User: The target is a DUF4911 domain-containing protein from Desulfuromonadia, possibly just one domain of it.

Target: MIEQGEITRYFQLERRDLVYLKFIVEAYEGLATLSTADRERGIVVISYHRHFAEDLDALLTALGTEIALQEVTGMENLLHA

Starting nanobody: QVQLQESGGGLVQAGGSLRLSCAASGSTSGILGMGWYRQAPGKEREFVAAILRDGSLYYRDSVKGRFTISRDNAKNTVYLQMNSLKPEDTAVYYCAAVVLIGDDYEMYWGQGTQVTVSS

A model of the two together, with the target as the first chain:
Amino acid sequence: MIEQGEITRYFQLERRDLVYLKFIVEAYEGLATLSTADRERGIVVISYHRHFAEDLDALLTALGTEIALQEVTGMENLLHA
Amino acid sequence: QVQLQESGGGLVQAGGSLRLSCAASGSTSGILGMGWYRQAPGKEREFVAAILRDGSLYYRDSVKGRFTISRDNAKNTVYLQMNSLKPEDTAVYYCAAVVLIGDDYEMYWGQGTQVTVSS
Repeated sequence: MIEQGEITRYFQLERRDLVYLKFIVEAYEGLATLSTADRERGIVVISYHRHFAEDLDALLTALGTEIALQEVTGMENLLHA
Repeated sequence: QVQLQESGGGLVQAGGSLRLSCAASGSTSGILGMGWYRQAPGKEREFVAAILRDGSLYYRDSVKGRFTISRDNAKNTVYLQMNSLKPEDTAVYYCAAVVLIGDDYEMYWGQGTQVTVSS
């Protein structure tokens, strides 16, 4: 049975803030996986189980007051000027 | 490879101070930031402070004004000055470093040093 509650979200941020994001996500054992989708554009992937959704939303909301986090929802937005 | 060695932990009375040190060795030119975490028995590990290569500083809210992170680039060492210590600061403190390897950011950890604050 595959996990039906896995959530994957994409964010764009400054590359230095990616380092801080790594520090914060690593503080919470097993909460989420952080990987890089496009390092030059500062796009990262955060994956987590739905059981941690409230904790992760709170974490990302708090981080948003410290660093600029912009969720990426579609690639066609990046292709149009 | 990066190796991290903590020192400076110990037993101290509430209101006292300690300074933790973390010396980095090995392939240190790739370090993008260093910081401190802590974990008390039965609690989740939590972020305490970080200093990035560009000098940016970050602190957990509960330690702001009491703890100061700093570094000595000549020694590849970061410090955590902990003032006005409280019993709730009791934990094992871990040094960590973020290193760029390929396109990914990897975390390296020290062994931890015990800080015990008695009332």

How does the nanobody sit?

Expert: It covers a target helix, centring on target F23, which binder residues Y37, F47, A50, L52, V98 and M107 surround. The binder's CDR3 loop also reaches target T36 and R39. Numbering is sequential along each chain, not by an antibody scheme. All structures here are computed, and the binding outcomes are predictions rather than measurements.

User: Binder G35 grazes target F23, while D103 makes a backbone hydrogen bond to target T36 and a salt bridge with R39. Is G35Y/D103G tighter, looser or the same?

Expert: Much looser, by prediction. The mutant has no reliable pose. Tyrosine may crowd target F23, and glycine cannot keep the salt bridge, but their effects cannot be separated. The start remains the working design.

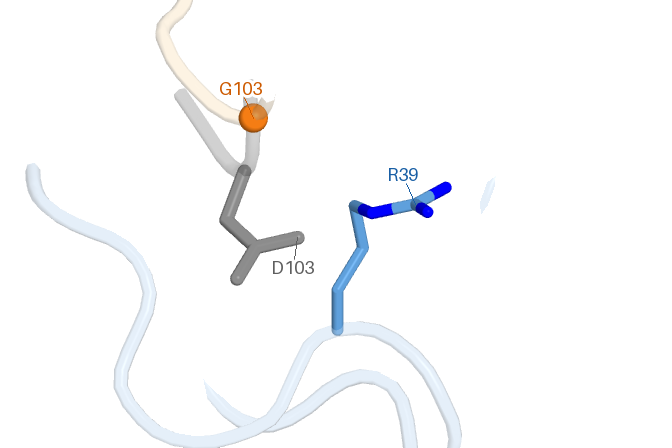
D103G near target R39, laid onto the earlier pose, with the old side chain gray, the new orange and target residues blue. Each close-up shows one of several predicted models, with close polar atoms joined by dashes; a bond that most other predictions lack is treated as absent in the text.

User: Binder R53 has no stable contact, G102 brushes target R39, and M107 rests against target K22, F23 and E26. Does binding drop with R53S/G102Y/M107I?

Expert: No, predicted binding holds about steady. I107 keeps target K22 and E26 but loses F23, while S53 and Y102 add no firm contact. Methionine's reach to F23 seems dispensable. Nothing is carried forward.

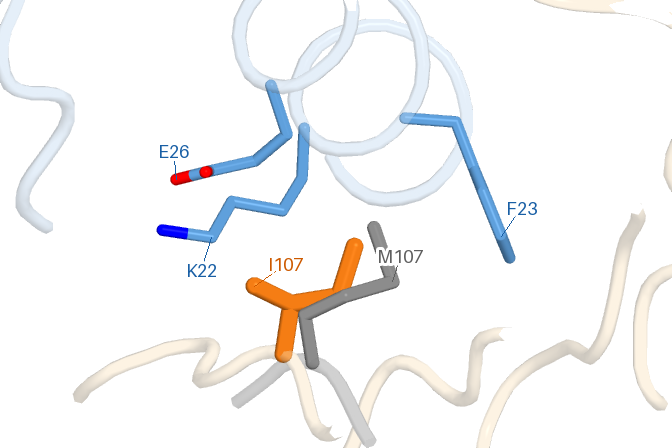
M107I beside target K22, F23 and E26.

User: Binder Y58 lies against target Y20, L100 against R39, and Y105 against L18, V19 and K22. Is Y58H/L100S/Y105D a gain, a loss or neutral?

Expert: Roughly neutral in the prediction, so the working design stays. H58 still meets target Y20, and S100 only skims R39. D105 gives up the ring's packing but keeps a backbone hydrogen bond to target K22 and takes over the R39 salt bridge from binder D103, whose backbone bond moves from target T36 to R39. These trades may cancel.

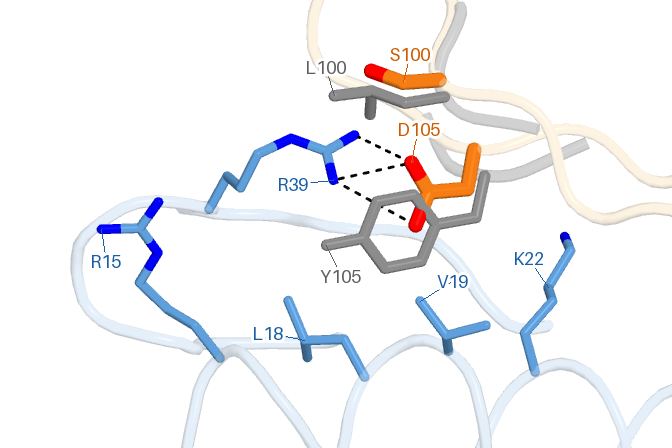
Y105D and L100S with target L18, V19, K22 and R39.

User: Binder A50 and L52 both touch target F23, and L52 also meets V19. What is the consequence of A50L/L52F?

Expert: Greatly reduced predicted binding, with no dependable placement. Two larger side chains probably leave too little room for the target helix.

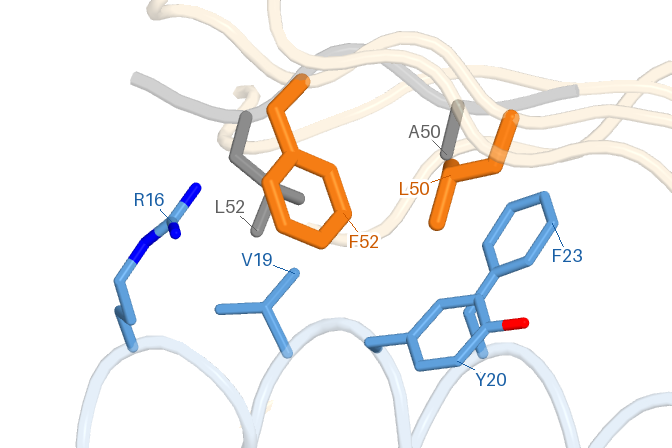
L52F and A50L with target V19, Y20 and F23.

User: Binder V98 contacts target V19, K22 and F23, Y58 contacts Y20, and Y105 covers L18, V19 and K22. What happens with Y58L/V98M/Y105W?

Expert: Predicted binding gets far weaker, and the pose becomes uncertain. Extra bulk at 98 or 105 may not fit, or losing the ring at 58 may matter.

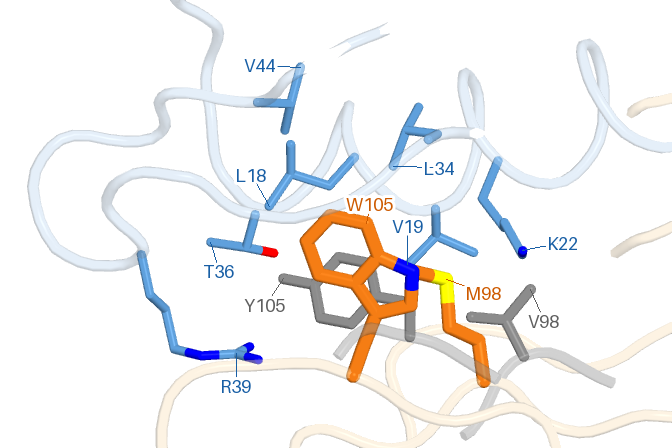
Y105W and V98M with target L18, V19, K22 and R39.

User: Binder L52 sits on target V19 and F23, and A96 hardly reaches F23. What is the verdict on L52F/A96F?

Expert: Far looser, as modelled, with no convincing complex. Both mutants containing L52F fare badly, which suggests crowding, though each also enlarges an alanine near target F23.

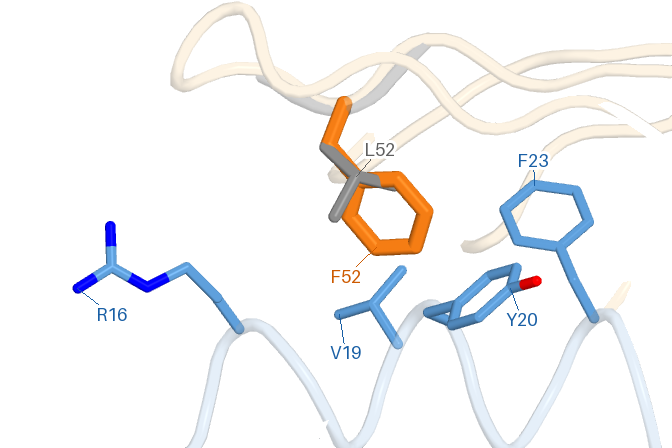
L52F laid onto the earlier pose, near target V19, Y20 and F23.

User: Binder D104 just brushes target T36, and M107 contacts K22, F23 and E26. Does binding drop with D104E/M107I?

Expert: No, it is predicted to climb, and this mutant becomes the working design. E104 lies against target S35 and hydrogen-bonds to both the backbone and side chain of T36. I107 retains target K22 and E26. Glutamate's extra carbon plausibly brings its carboxylate within reach, although neither substitution appears alone.

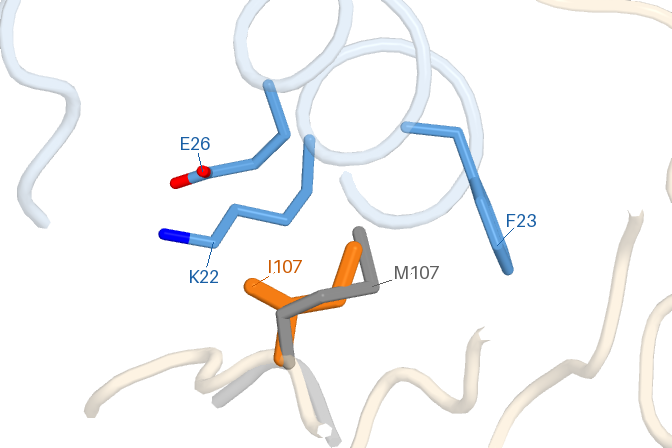
M107I with target K22, F23 and E26.

User: Binder Y58 touches target Y20, and L100 touches R39. How would you label Y58F/L100Q: gain, loss or neutral?

Expert: A large predicted loss. F58 still meets target Y20, but Q100 leaves R39 and only grazes R15. Binder D103 gains packing against target R39 as Y105 loses it. Since serine at 100 is tolerated in an earlier mutant, these contacts do not fully explain the drop.

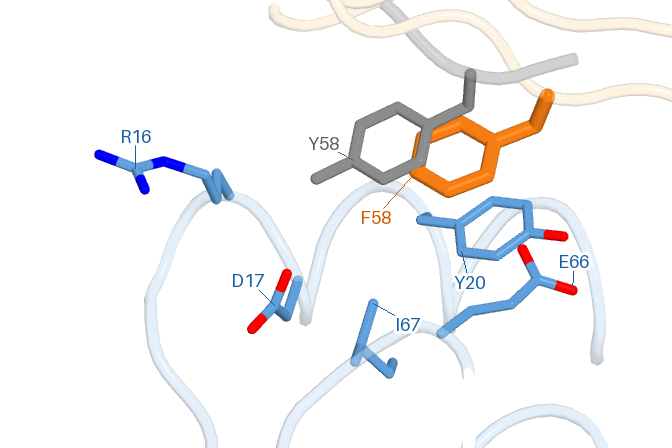
Y58F among target D17, Y20, E66 and I67.

User: Binder A96 skims target F23, E104 holds S35 and T36, and Y105 covers L18, V19, K22 and R39. Summarise the effect of A96V/E104D/Y105R.

Expert: Sharply reduced binding is expected, and no pose is trustworthy. The shorter acid may miss target T36, while arginine brings positive charge near target K22 and R39.

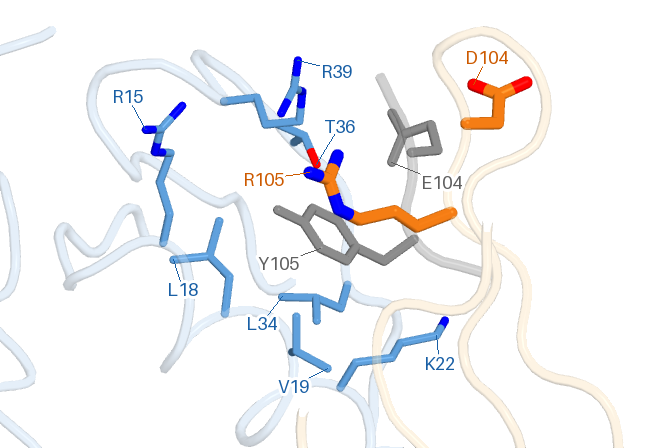
Y105R and E104D laid onto the earlier pose, near target K22, T36 and R39.

User: Binder L57 has no lasting contact, E104 engages target S35 and T36, and I107 meets K22 and E26. What if we go with L57I/E104D/I107M?

Expert: Predicted binding gets weaker. I57 makes no steady contact, M107 regains target F23, and D104 loses the hydrogen bonds to T36. That supports the inference that glutamate's length matters. The working design keeps E104 and I107.

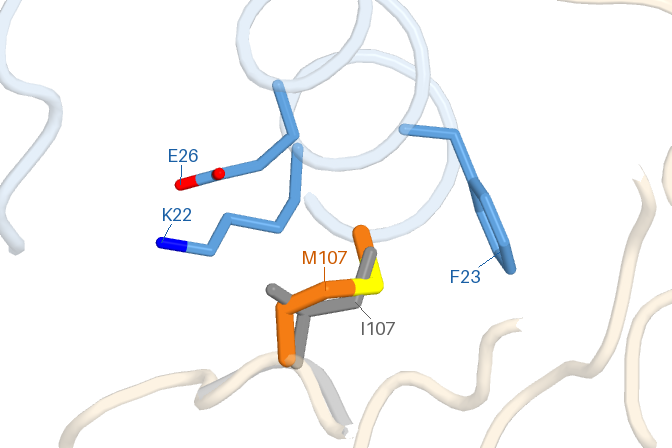
I107M beside target K22, F23 and E26.

User: Binder Y58 meets target Y20, D103 bonds to T36 and R39, and Y105 spans L18, V19, K22 and R39. Is Y58W/D103Y/Y105E tighter, looser or the same?

Expert: Much looser in the prediction, without a settled pose. An acid at 105 is tolerated earlier, so bulk at 58 or 103, or the combination, may be responsible.

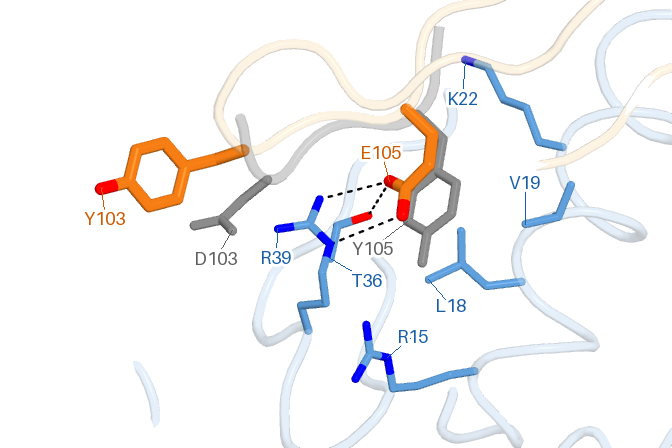
Y105E and D103Y with target V19, K22, T36 and R39.

User: Binder S56 grazes target R16, V98 contacts V19, K22 and F23, and I107 contacts K22 and E26. Does S56T/V98E/I107D lower binding?

Expert: Yes, predicted binding drops steeply, and the placement is unreliable. E98 would probably bury a charge against the helix, and D107 could repel target E26.

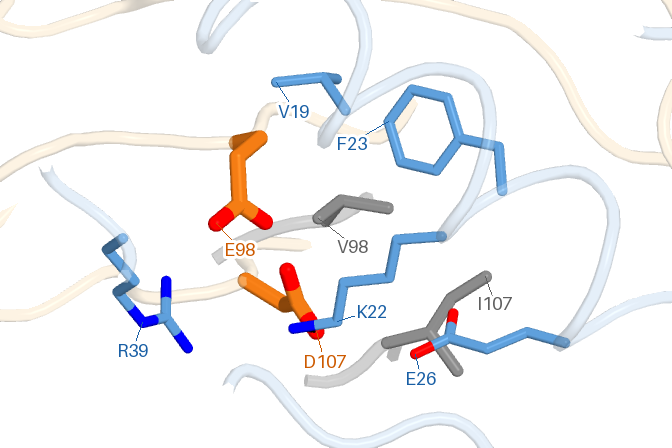
V98E and I107D with target V19, K22, F23 and E26.

User: Binder L32 rests on target V19, L100 on R39, and L57 has no steady partner. Is L32D/L57I/L100W a gain, a loss or neutral?

Expert: A predicted gain, and all three substitutions join the working design. D32 keeps target V19 and forms a salt bridge with R39, W100 lies against T36 and R39, and I57 still lacks a partner. Binder Y105 swaps packing for a hydrogen bond to target R39, while D103 loses its bonds to T36 and R39. An acid and a broad aromatic ring both suit arginine, so they may share the credit.

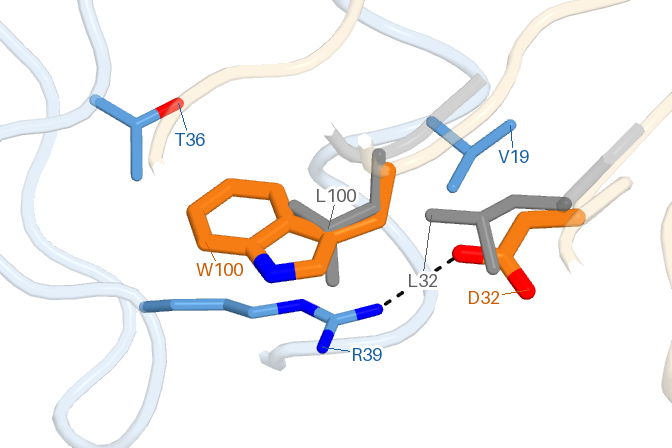
L32D and L100W with target V19, T36 and R39.

User: Binder A50 contacts target F23, A96 lightly touches it, and I107 now rests on target E26. What is the consequence of A50Y/A96F/I107D?

Expert: Greatly reduced computed binding, with no credible pose. The rings likely compete for the space target F23 occupies, and aspartate again would face an acid.

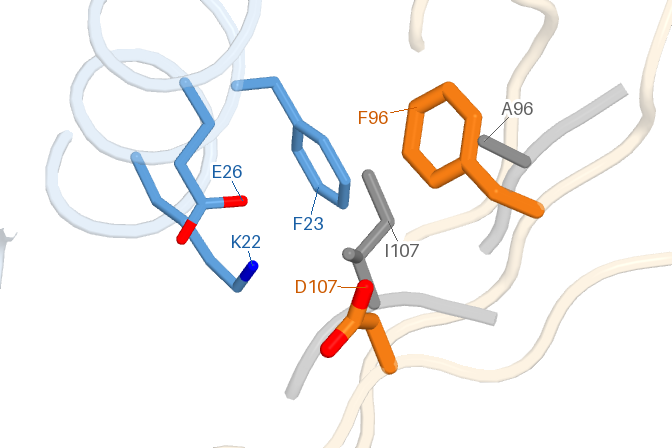
I107D and A96F with target K22, F23 and E26.

User: Binder D32 touches target V19 and pairs with R39, G33 skims V19 and F23, and D54 skims R16. What happens with D32R/G33P/D54S?

Expert: Binding is predicted to weaken greatly, leaving the pose unresolved. Arginine would put a like charge beside target R39, and proline may distort the binder's CDR1 loop.

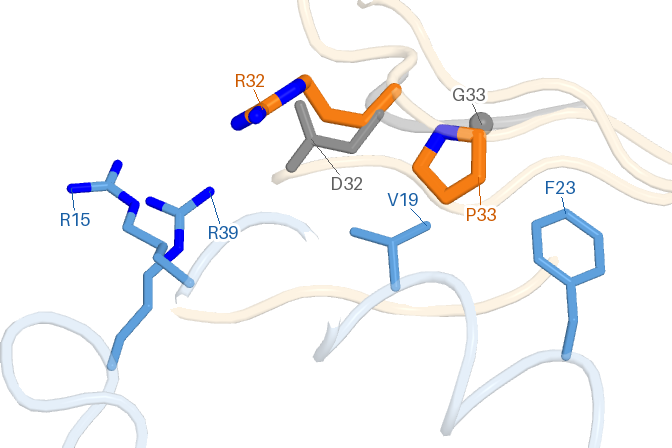
D32R and G33P laid onto the earlier pose, near target V19, F23 and R39.

User: Binder G33 brushes target V19 and F23, G35 brushes F23, and Y105 engages L18, V19, K22 and R39. Your verdict on G33S/G35D/Y105D?

Expert: Far looser, by prediction, with no reliable arrangement. Y105D is tolerated in an earlier background, so suspicion leans toward replacing the glycines, especially with a charge beside target F23.

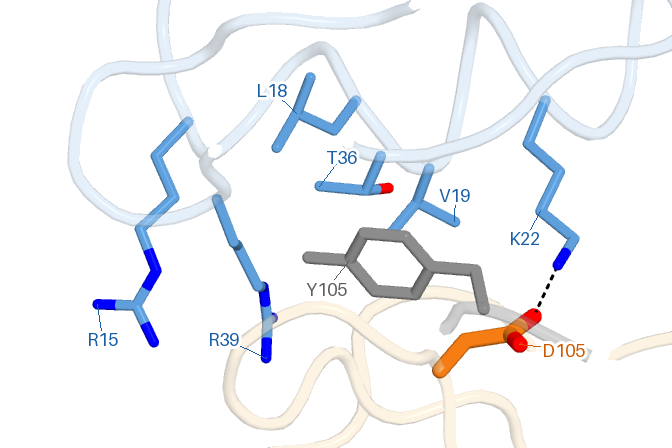
Y105D with target L18, V19, K22 and R39.

User: Binder Y58 lies on target Y20, and W100 on T36 and R39. Does binding drop with Y58F/W100H?

Expert: Yes, the predicted drop is large. F58 keeps target Y20, and H100 keeps R39 but loses T36. Binder D32 loses its salt bridge, while Y105 regains packing against target R39. The smaller ring at 100 may unsettle that cluster. Both Y58F mutants fare badly whereas the Y58H mutant holds, so a polar group at 58 may also matter, though the contacts do not show why.

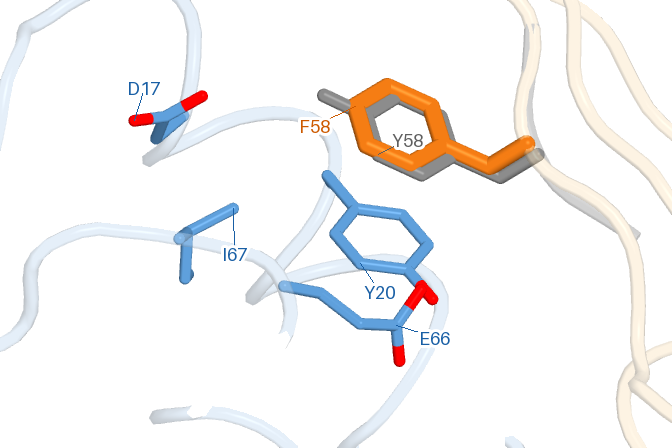
Y58F with target D17, Y20, E66 and I67.

User: Which design comes out best overall?

Expert: The one carrying L32D/L57I/L100W/D104E/M107I. It is predicted to bind far better than the start, and its interface is modelled with confidence.

Final design: QVQLQESGGGLVQAGGSLRLSCAASGSTSGIDGMGWYRQAPGKEREFVAAILRDGSIYYRDSVKGRFTISRDNAKNTVYLQMNSLKPEDTAVYYCAAVVWIGDEYEIYWGQGTQVTVSS

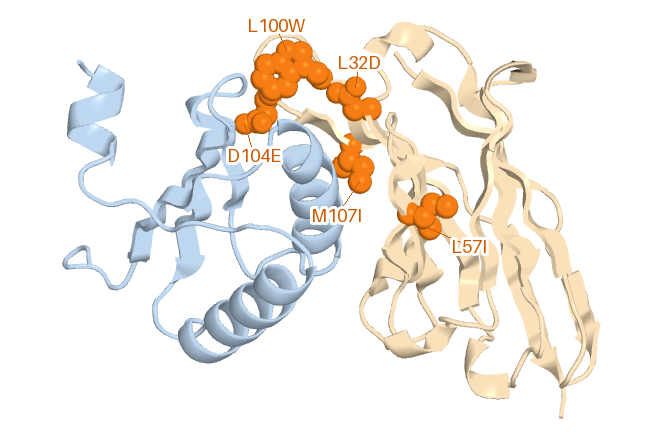
The whole final complex, with the target pale blue, the binder pale orange and side chains that differ from the start as orange spheres.

User: What does this target want from a binder?

Expert: The predictions favor a snug, largely hydrophobic cradle for target V19, Y20 and F23, built from binder Y37, F47, A50, L52 and V98, with small residues at 33, 35 and 96. Against target Y20, they lean toward a ring bearing a polar group at 58. Binder I107 rests on target E26, and binder R45 bonds to that residue's backbone and pairs with target E29.

Around target S35, T36 and R39, they favor a long acid at binder 104, tryptophan at 100 and an acid at 32, with Y105 linking the target helix to R39.

They disfavor added bulk or buried charge around target F23, an acid facing E26, and positive charge near K22 or R39. Because every mutant combines substitutions, these preferences for individual positions remain inferences.